Engineer: The target is a DUF3750 domain-containing protein from Synechocystis, possibly one domain of it: MAMEVQLRWAKIPFVGRWAVHYWYVIGDRHGQTLANVQRWEVWQRRELKPQSWGHLHRNLLAPQAGVGNGPSFLAQQWSGSLGDRLGEIILHSPHTYPHCYSYRYWPGPNSNTYAQWVLEQAAIDFDLGWRGVGRGYGKLIFPRFSHGHRQLER

The starting design is a 66-residue minibinder: EEEEFDFDEKQEKEAMEYFQKVMEIIQNGGNEEAFRKLLESASPKTRPFVTKMYRHMKQMFEEQEQ

In silico complex, binder last:
Amino acid sequence: MAMEVQLRWAKIPFVGRWAVHYWYVIGDRHGQTLANVQRWEVWQRRELKPQSWGHLHRNLLAPQAGVGNGPSFLAQQWSGSLGDRLGEIILHSPHTYPHCYSYRYWPGPNSNTYAQWVLEQAAIDFDLGWRGVGRGYGKLIFPRFSHGHRQLER
Amino acid sequence: EEEEFDFDEKQEKEAMEYFQKVMEIIQNGGNEEAFRKLLESASPKTRPFVTKMYRHMKQMFEEQEQ
Repeated sequence: MAMEVQLRWAKIPFVGRWAVHYWYVIGDRHGQTLANVQRWEVWQRRELKPQSWGHLHRNLLAPQAGVGNGPSFLAQQWSGSLGDRLGEIILHSPHTYPHCYSYRYWPGPNSNTYAQWVLEQAAIDFDLGWRGVGRGYGKLIFPRFSHGHRQLER
Repeated sequence: EEEEFDFDEKQEKEAMEYFQKVMEIIQNGGNEEAFRKLLESASPKTRPFVTKMYRHMKQMFEEQEQ
């Protein structure tokens, strides 16, 4: 099955010049149509309907709904093998994403931590930009080459 | 941008840094004394913005807690 994955974003009201919210929209591509459309995101509130794993939500809001009645935008979209790989990562993320059950706006983990994590699992080099607060959280808690291989003073 | 404040590049960077500090205060329970001290360190032009941002973001954070 061929999947399309969209990365979408919106400004957070009042502070949007410094902070945005990223989320994914996925669907099954059948020619020129997209079926079984789902929205996937991390949000501060937990265990919301219709389906959640802590802070990770499926279909919390309409696929293109922004933040606080603001507009939403398409950042990038992937189809073909990349779309299929991203879609599978997102669909399995309730069981693989390490931060479903913790949330902090700063330094993370937050919505942009999840968005960046998905890209990293797919080995995609896409720049969320500096307004993607929390995108670097994984590197903050697991610094490269920090696990006992460097000389560390105690 | 739909912000009320007209900032130059230096003031924009200052406002961004205060946004990060405000969010740290809010996510740690919104300590009003910590906010007051933070506000005293901000420039006179930045203080009204920091105050408005704190109130707005605190309200948003509390609504998300519900």

How does it sit?

Analyst: The prediction finds no convincing placement for it. All structures and binding outcomes here are computed, and nothing is measured.

Engineer: What does M16S+M53V do to the binder?

Analyst: Computed binding goes down. Methionines in helices 1 and 3 give way to smaller side chains, but with no reliable pose before or after, contacts cannot say why. The start remains the incumbent, our best design so far.

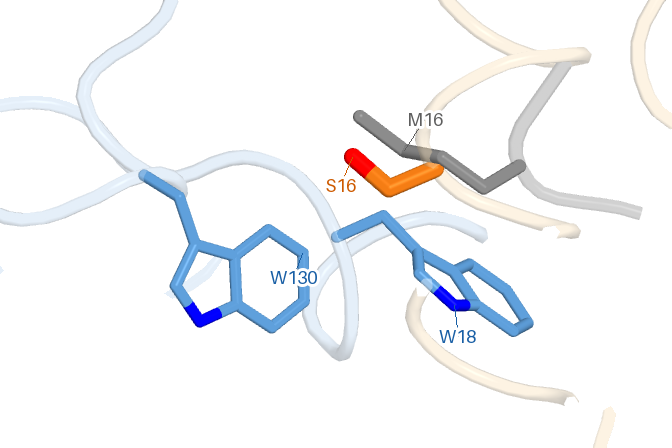
M16S near target W18 and W130, with the old side chain gray, the new one orange and target residues blue. These views use one predicted model apiece and draw its polar contacts as dashes; only those that persist from model to model count as bonds in the text.

Engineer: And E1S+F61H?

Analyst: The predicted effect is positive, and we keep both. A pose emerges in which H61, in helix 3, packs against target Y105 and hydrogen-bonds to it, something a phenylalanine side chain cannot do. Terminal S1 makes no lasting contact, so H61 is the likelier cause, though it is not isolated.

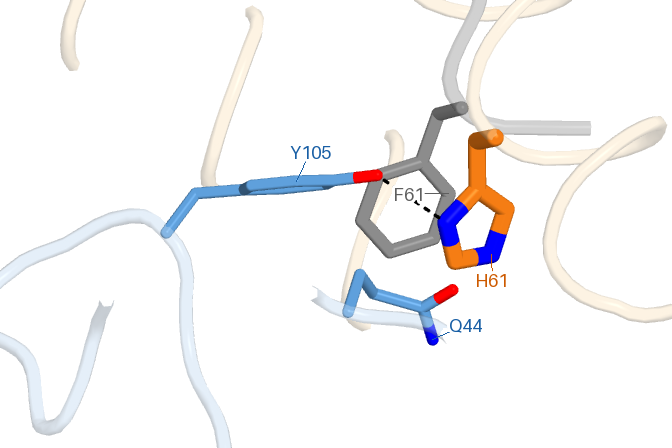
F61H with target Q44 and Y105.

Engineer: What about M23Y+H56W?

Analyst: Computed binding goes down sharply, and the pose dissolves. The incumbent's M23, in helix 1, lies against target Y105 and W106. Its H56, in helix 3, packs on target P13 and F14 and hydrogen-bonds to the P13 backbone. Larger rings may not fit one or both sites.

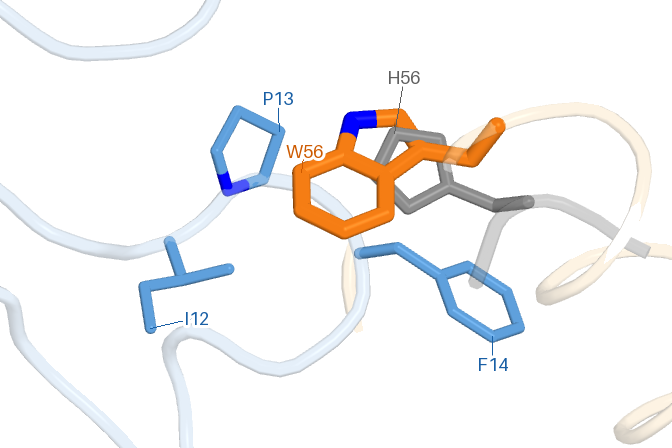
H56W with target I12, P13 and F14.

Engineer: How does F5Y+E12N+A15V fare?

Analyst: Computed binding goes up, making this the incumbent. In helix 1, N12 replaces a salt bridge to target R17 with a hydrogen bond, and still hydrogen-bonds to target W18. V15 offers W18 more nonpolar surface than alanine, and binder F7 joins in. Loop position 5 loses its backbone hydrogen bond to R17. Better coverage of W18 may outweigh the losses.

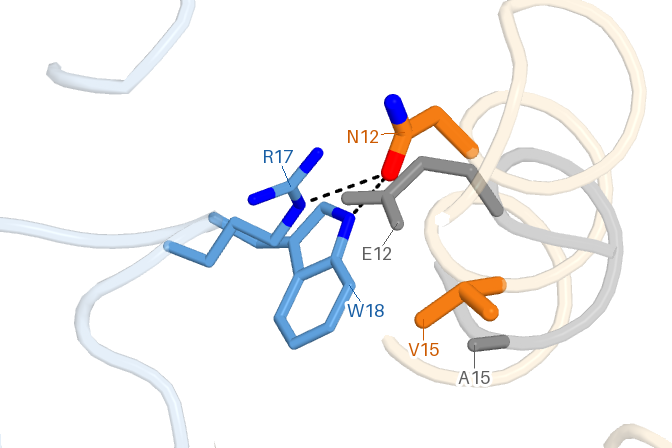
E12N and A15V with target R17 and W18.

Engineer: Next is N28E+M57D.

Analyst: The predicted effect is strongly negative, with no dependable pose left. In the incumbent, N28 in helix 1 hydrogen-bonds to target R104, and M57 in helix 3 rests on target V15. Glutamate could suit an arginine, but putting charged aspartate against valine is probably costly.

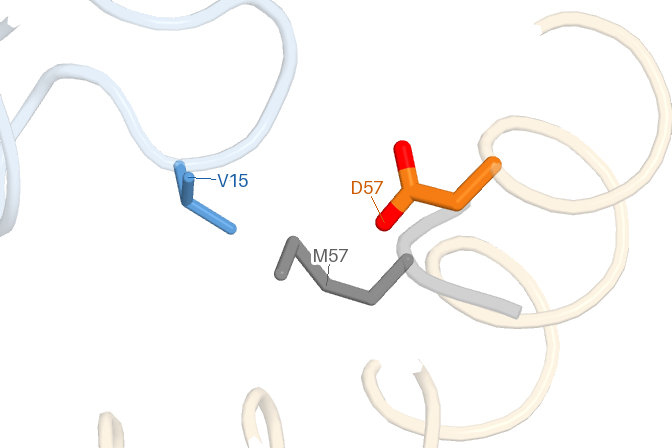
M57D with target V15.

Engineer: What happens with E24Q+H61N?

Analyst: Computed binding goes far down, and the placement becomes uncertain. The incumbent's E24, in helix 1, packs on target W106, and glutamine is similar in shape. Asparagine at 61 can still hydrogen-bond but has no ring to lay against target Y105, which may be the greater loss.

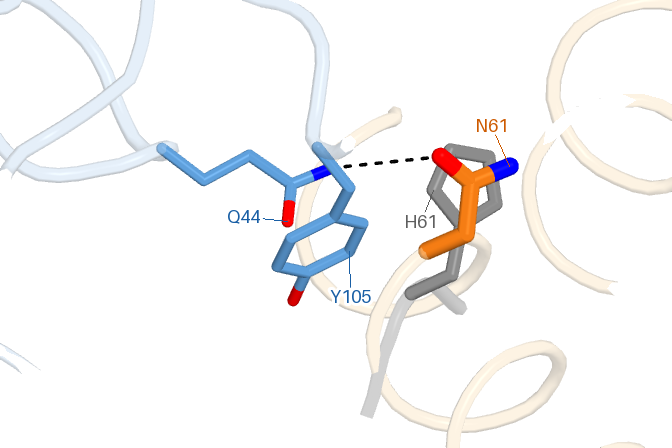
H61N with target Q44 and Y105.

Engineer: And N12Q+M53V?

Analyst: Its predicted effect is negative. Q12 only grazes target R17, giving up N12's hydrogen bonds to R17 and W18. V53 packs on target V15, which methionine only brushed, but binder H56 loses its bond to the target P13 backbone. The added packing apparently fails to compensate.

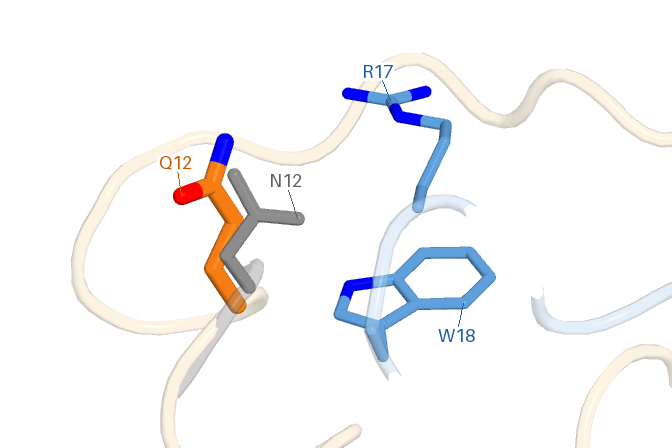
N12Q with target R17 and W18.

Engineer: What of N12M+F19L+N28W, all in helix 1?

Analyst: Computed binding goes down, and no clear pose survives. The variant replaces N12's hydrogen-bonding amide, F19's ring against target V15, W18 and A19, and the amide linking N28 to target R104. Their effects cannot be separated.

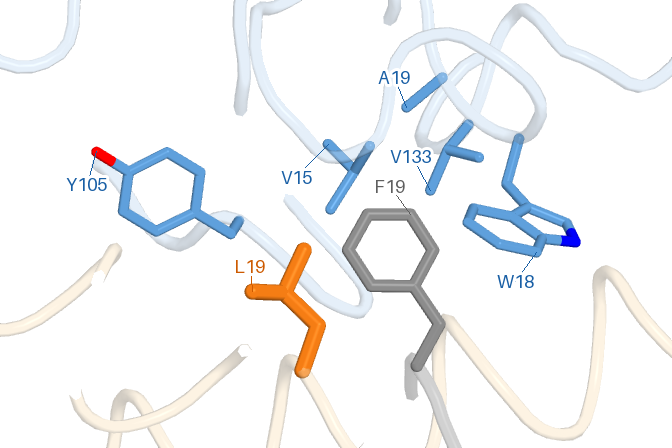
F19L with target V15, W18, A19, Y105 and V133.

Engineer: How about N12M+M16Y?

Analyst: Here the predicted effect is positive, and both carry forward. M12 trades asparagine's bonds for packing on target R17 and W18, with a backbone hydrogen bond to W18. Y16 keeps methionine's contacts with target W18 and W130 and adds a hydrogen bond to the W130 backbone. Tyrosine plausibly suits this aromatic patch by offering both ring and hydroxyl. Binder H56 loses its bond to target P13 here too, so that loss is tolerable.

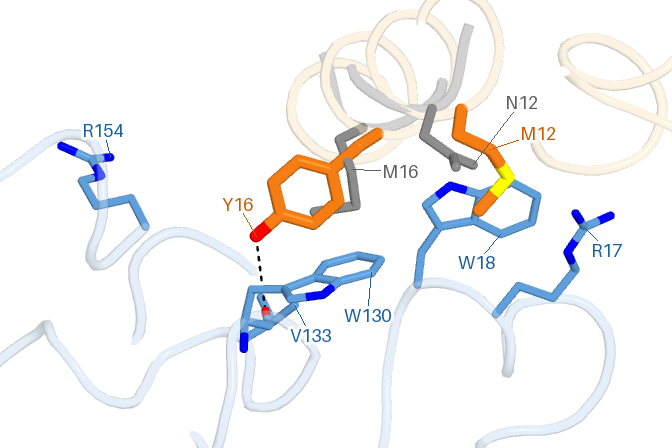
M16Y and N12M with target R17, W18, W130, V133 and R154.

Engineer: What does V15I+E65S give?

Analyst: Computed binding stays about level, so the incumbent stands. Isoleucine packs on target W18 as valine does. At the end of helix 3, serine gives up glutamate's faint contact with target Q44.

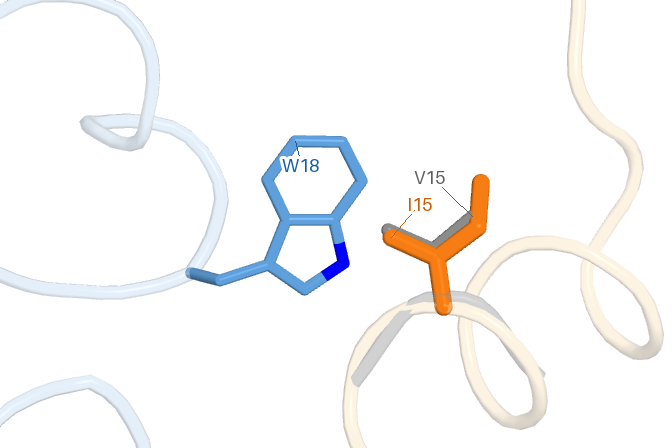
V15I with target W18.

Engineer: And E2P+I26R?

Analyst: The predicted effect is heavily negative, and the pose is lost. The incumbent's loop residue E2 packs on target F14, while I26 in helix 1 just skims target Y105. Proline may restrict the loop, or arginine may disturb the binder's own packing; the contacts do not decide it.

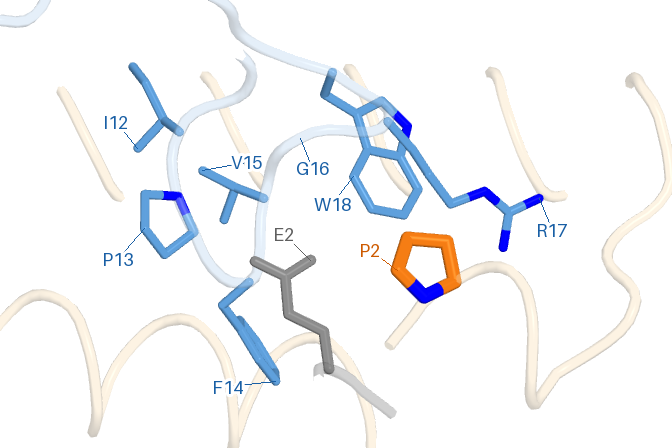
E2P, laid onto the earlier design's pose, with target I12, P13, F14, V15, G16, R17 and W18.

Engineer: What about E24V+E65N?

Analyst: Computed binding goes up, and the incumbent takes both. V24 keeps the packing on target W106 without placing a charge beside its ring. N65 turns a glancing contact with target Q44 into a hydrogen bond. Either could account for the gain.

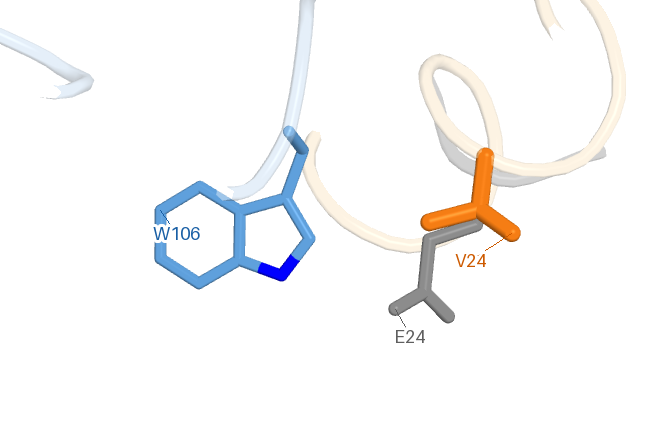
E24V with target W106.

Engineer: Next is E3D+Q27Y.

Analyst: Computed binding goes down steeply. Loop residue 3 lets go of target F14. In helix 1, Q27 packs on target R104 and Y105 and hydrogen-bonds to the Y105 and W106 backbones; tyrosine retains only the R104 packing and Y105 bond. Binder Y16 and F19 now reach target W106, and M57 reaches Y105, but F19 leaves target V15, W18 and A19. This suggests the binder shifts to a poorer fit.

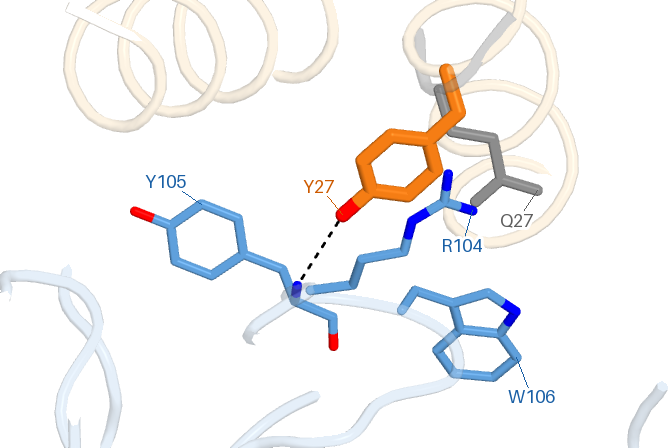
Q27Y, with the old binder laid onto the new pose, beside target R104, Y105 and W106.

Engineer: How does F19V+Q20L fare?

Analyst: The predicted effect is positive, giving a new incumbent. V19 keeps target W18 but releases target V15 and A19, so the large ring is dispensable here. Next door, L20 retains glutamine's packing on target W106 and adds target V133, a nonpolar pair that plausibly prefers leucine.

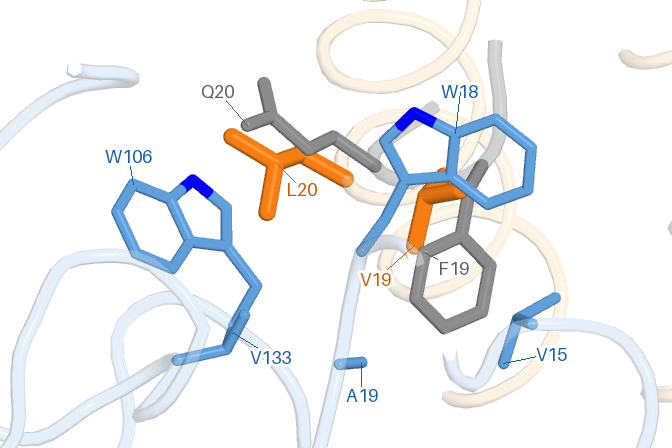
F19V and Q20L with target V15, W18, A19, W106 and V133.

Engineer: And E33A+Q59K+M60F?

Analyst: The predicted effect is roughly neutral, and none is kept. Positions 33 in helix 2 and 59 in helix 3 make no stable target contact either way. Position 60 moves from target P13 to W43, and binder Q64 gains a backbone hydrogen bond to target R45, apparently an even exchange.

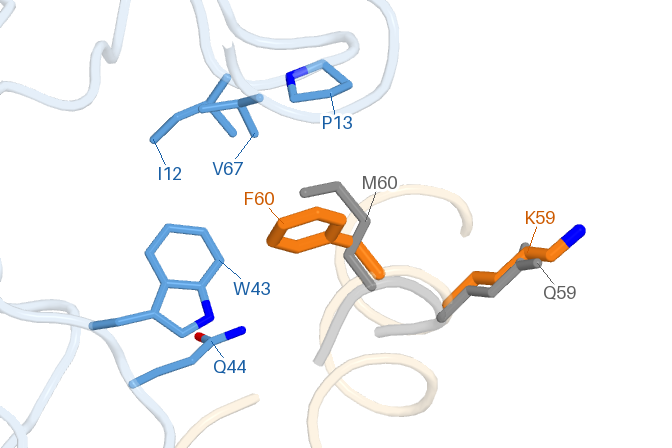
M60F and Q59K with target I12, P13, W43, Q44 and V67.

Engineer: What happens with Y16W+V24N+F49M?

Analyst: Computed binding goes down by a wide margin. W16 keeps target W18 and W130 and reaches P143, but loses tyrosine's contacts with V133 and F145 and its bond to the W130 backbone. N24 merely brushes target R104 and W106. In helix 3, M49 keeps target W18, but it, K52 and M53 all leave target F14. New contacts from binder M53 to W18 and Q64 to R45 seem too little to offset this.

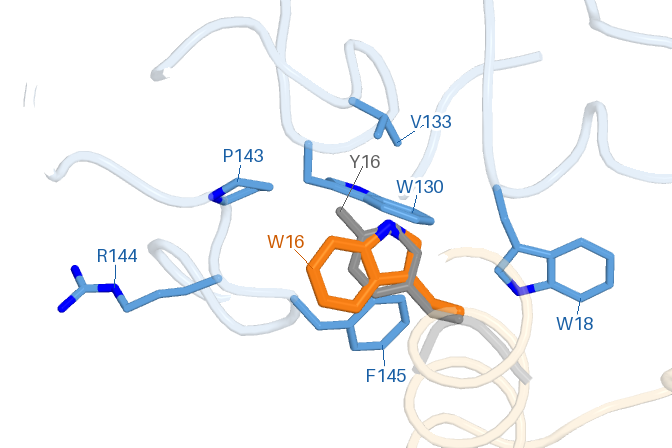
Y16W with target W18, W130, V133, P143, R144 and F145.

Engineer: And I26V+K37R?

Analyst: Computed binding is essentially unchanged, and the incumbent stays. Both substitutions are conservative: position 26 still only skims target Y105, and position 37 in helix 2 has no persistent target contact.

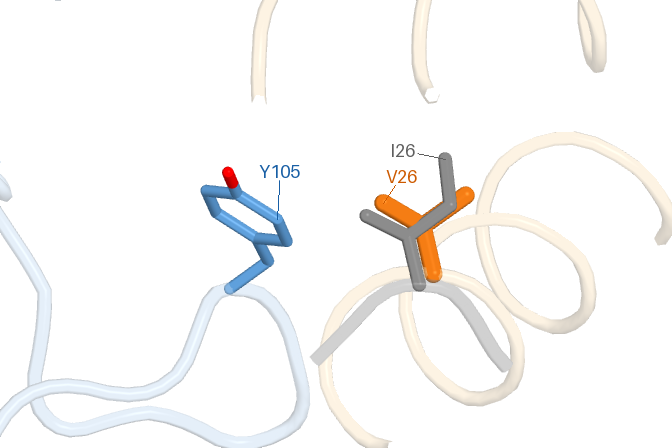
I26V with target Y105.

Engineer: Which design is best overall?

Analyst: The one reached with F19V+Q20L, with a confident interface and far better predicted binding than the start. It carries E1S+F5Y+E12M+A15V+M16Y+F19V+Q20L+E24V+F61H+E65N.

Its sequence is: SEEEYDFDEKQMKEVYEYVLKVMVIIQNGGNEEAFRKLLESASPKTRPFVTKMYRHMKQMHEEQNQ

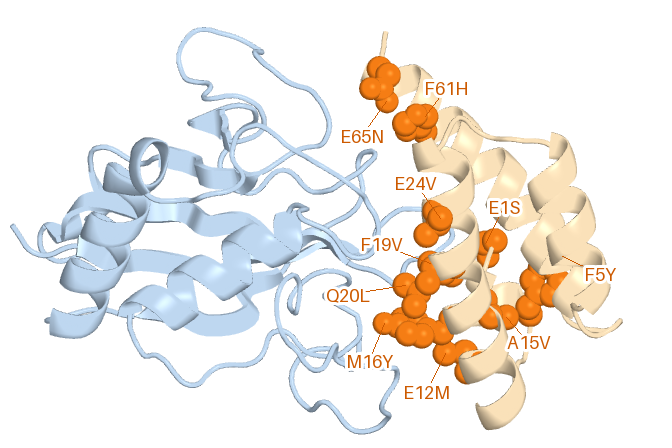
The final complex, with the target pale blue, the binder pale orange and side chains that differ from the start as orange spheres.

Engineer: What does this target want from a binder?

Analyst: The predictions favor nonpolar coverage of its aromatic loop residues, edged with hydrogen bonds. Binder F7, M12, V15, V19 and F49 surround target W18, with tyrosine at 16 bridging to W130, V133 and F145. Aliphatic L20, M23 and V24 cover target W106. Binder F49, K52, M53, H56, M57 and M60 line the target's P13 to V15 stretch.

The favored polar partners are Q27 for the target's Y105 and W106 backbone, H61 for Y105, N28 for R104, N65 for Q44 and E17 for R144. Binder positions 2 and 5 make backbone hydrogen bonds to target R17.

Predictions disfavor variants with larger rings at 23, 27 or 56, tryptophan at 16, new charges at 26 or 57, proline at 2, or asparagine at 24 or 61. Each came with other substitutions, so these are cautions about combinations, with no single residue shown to be responsible.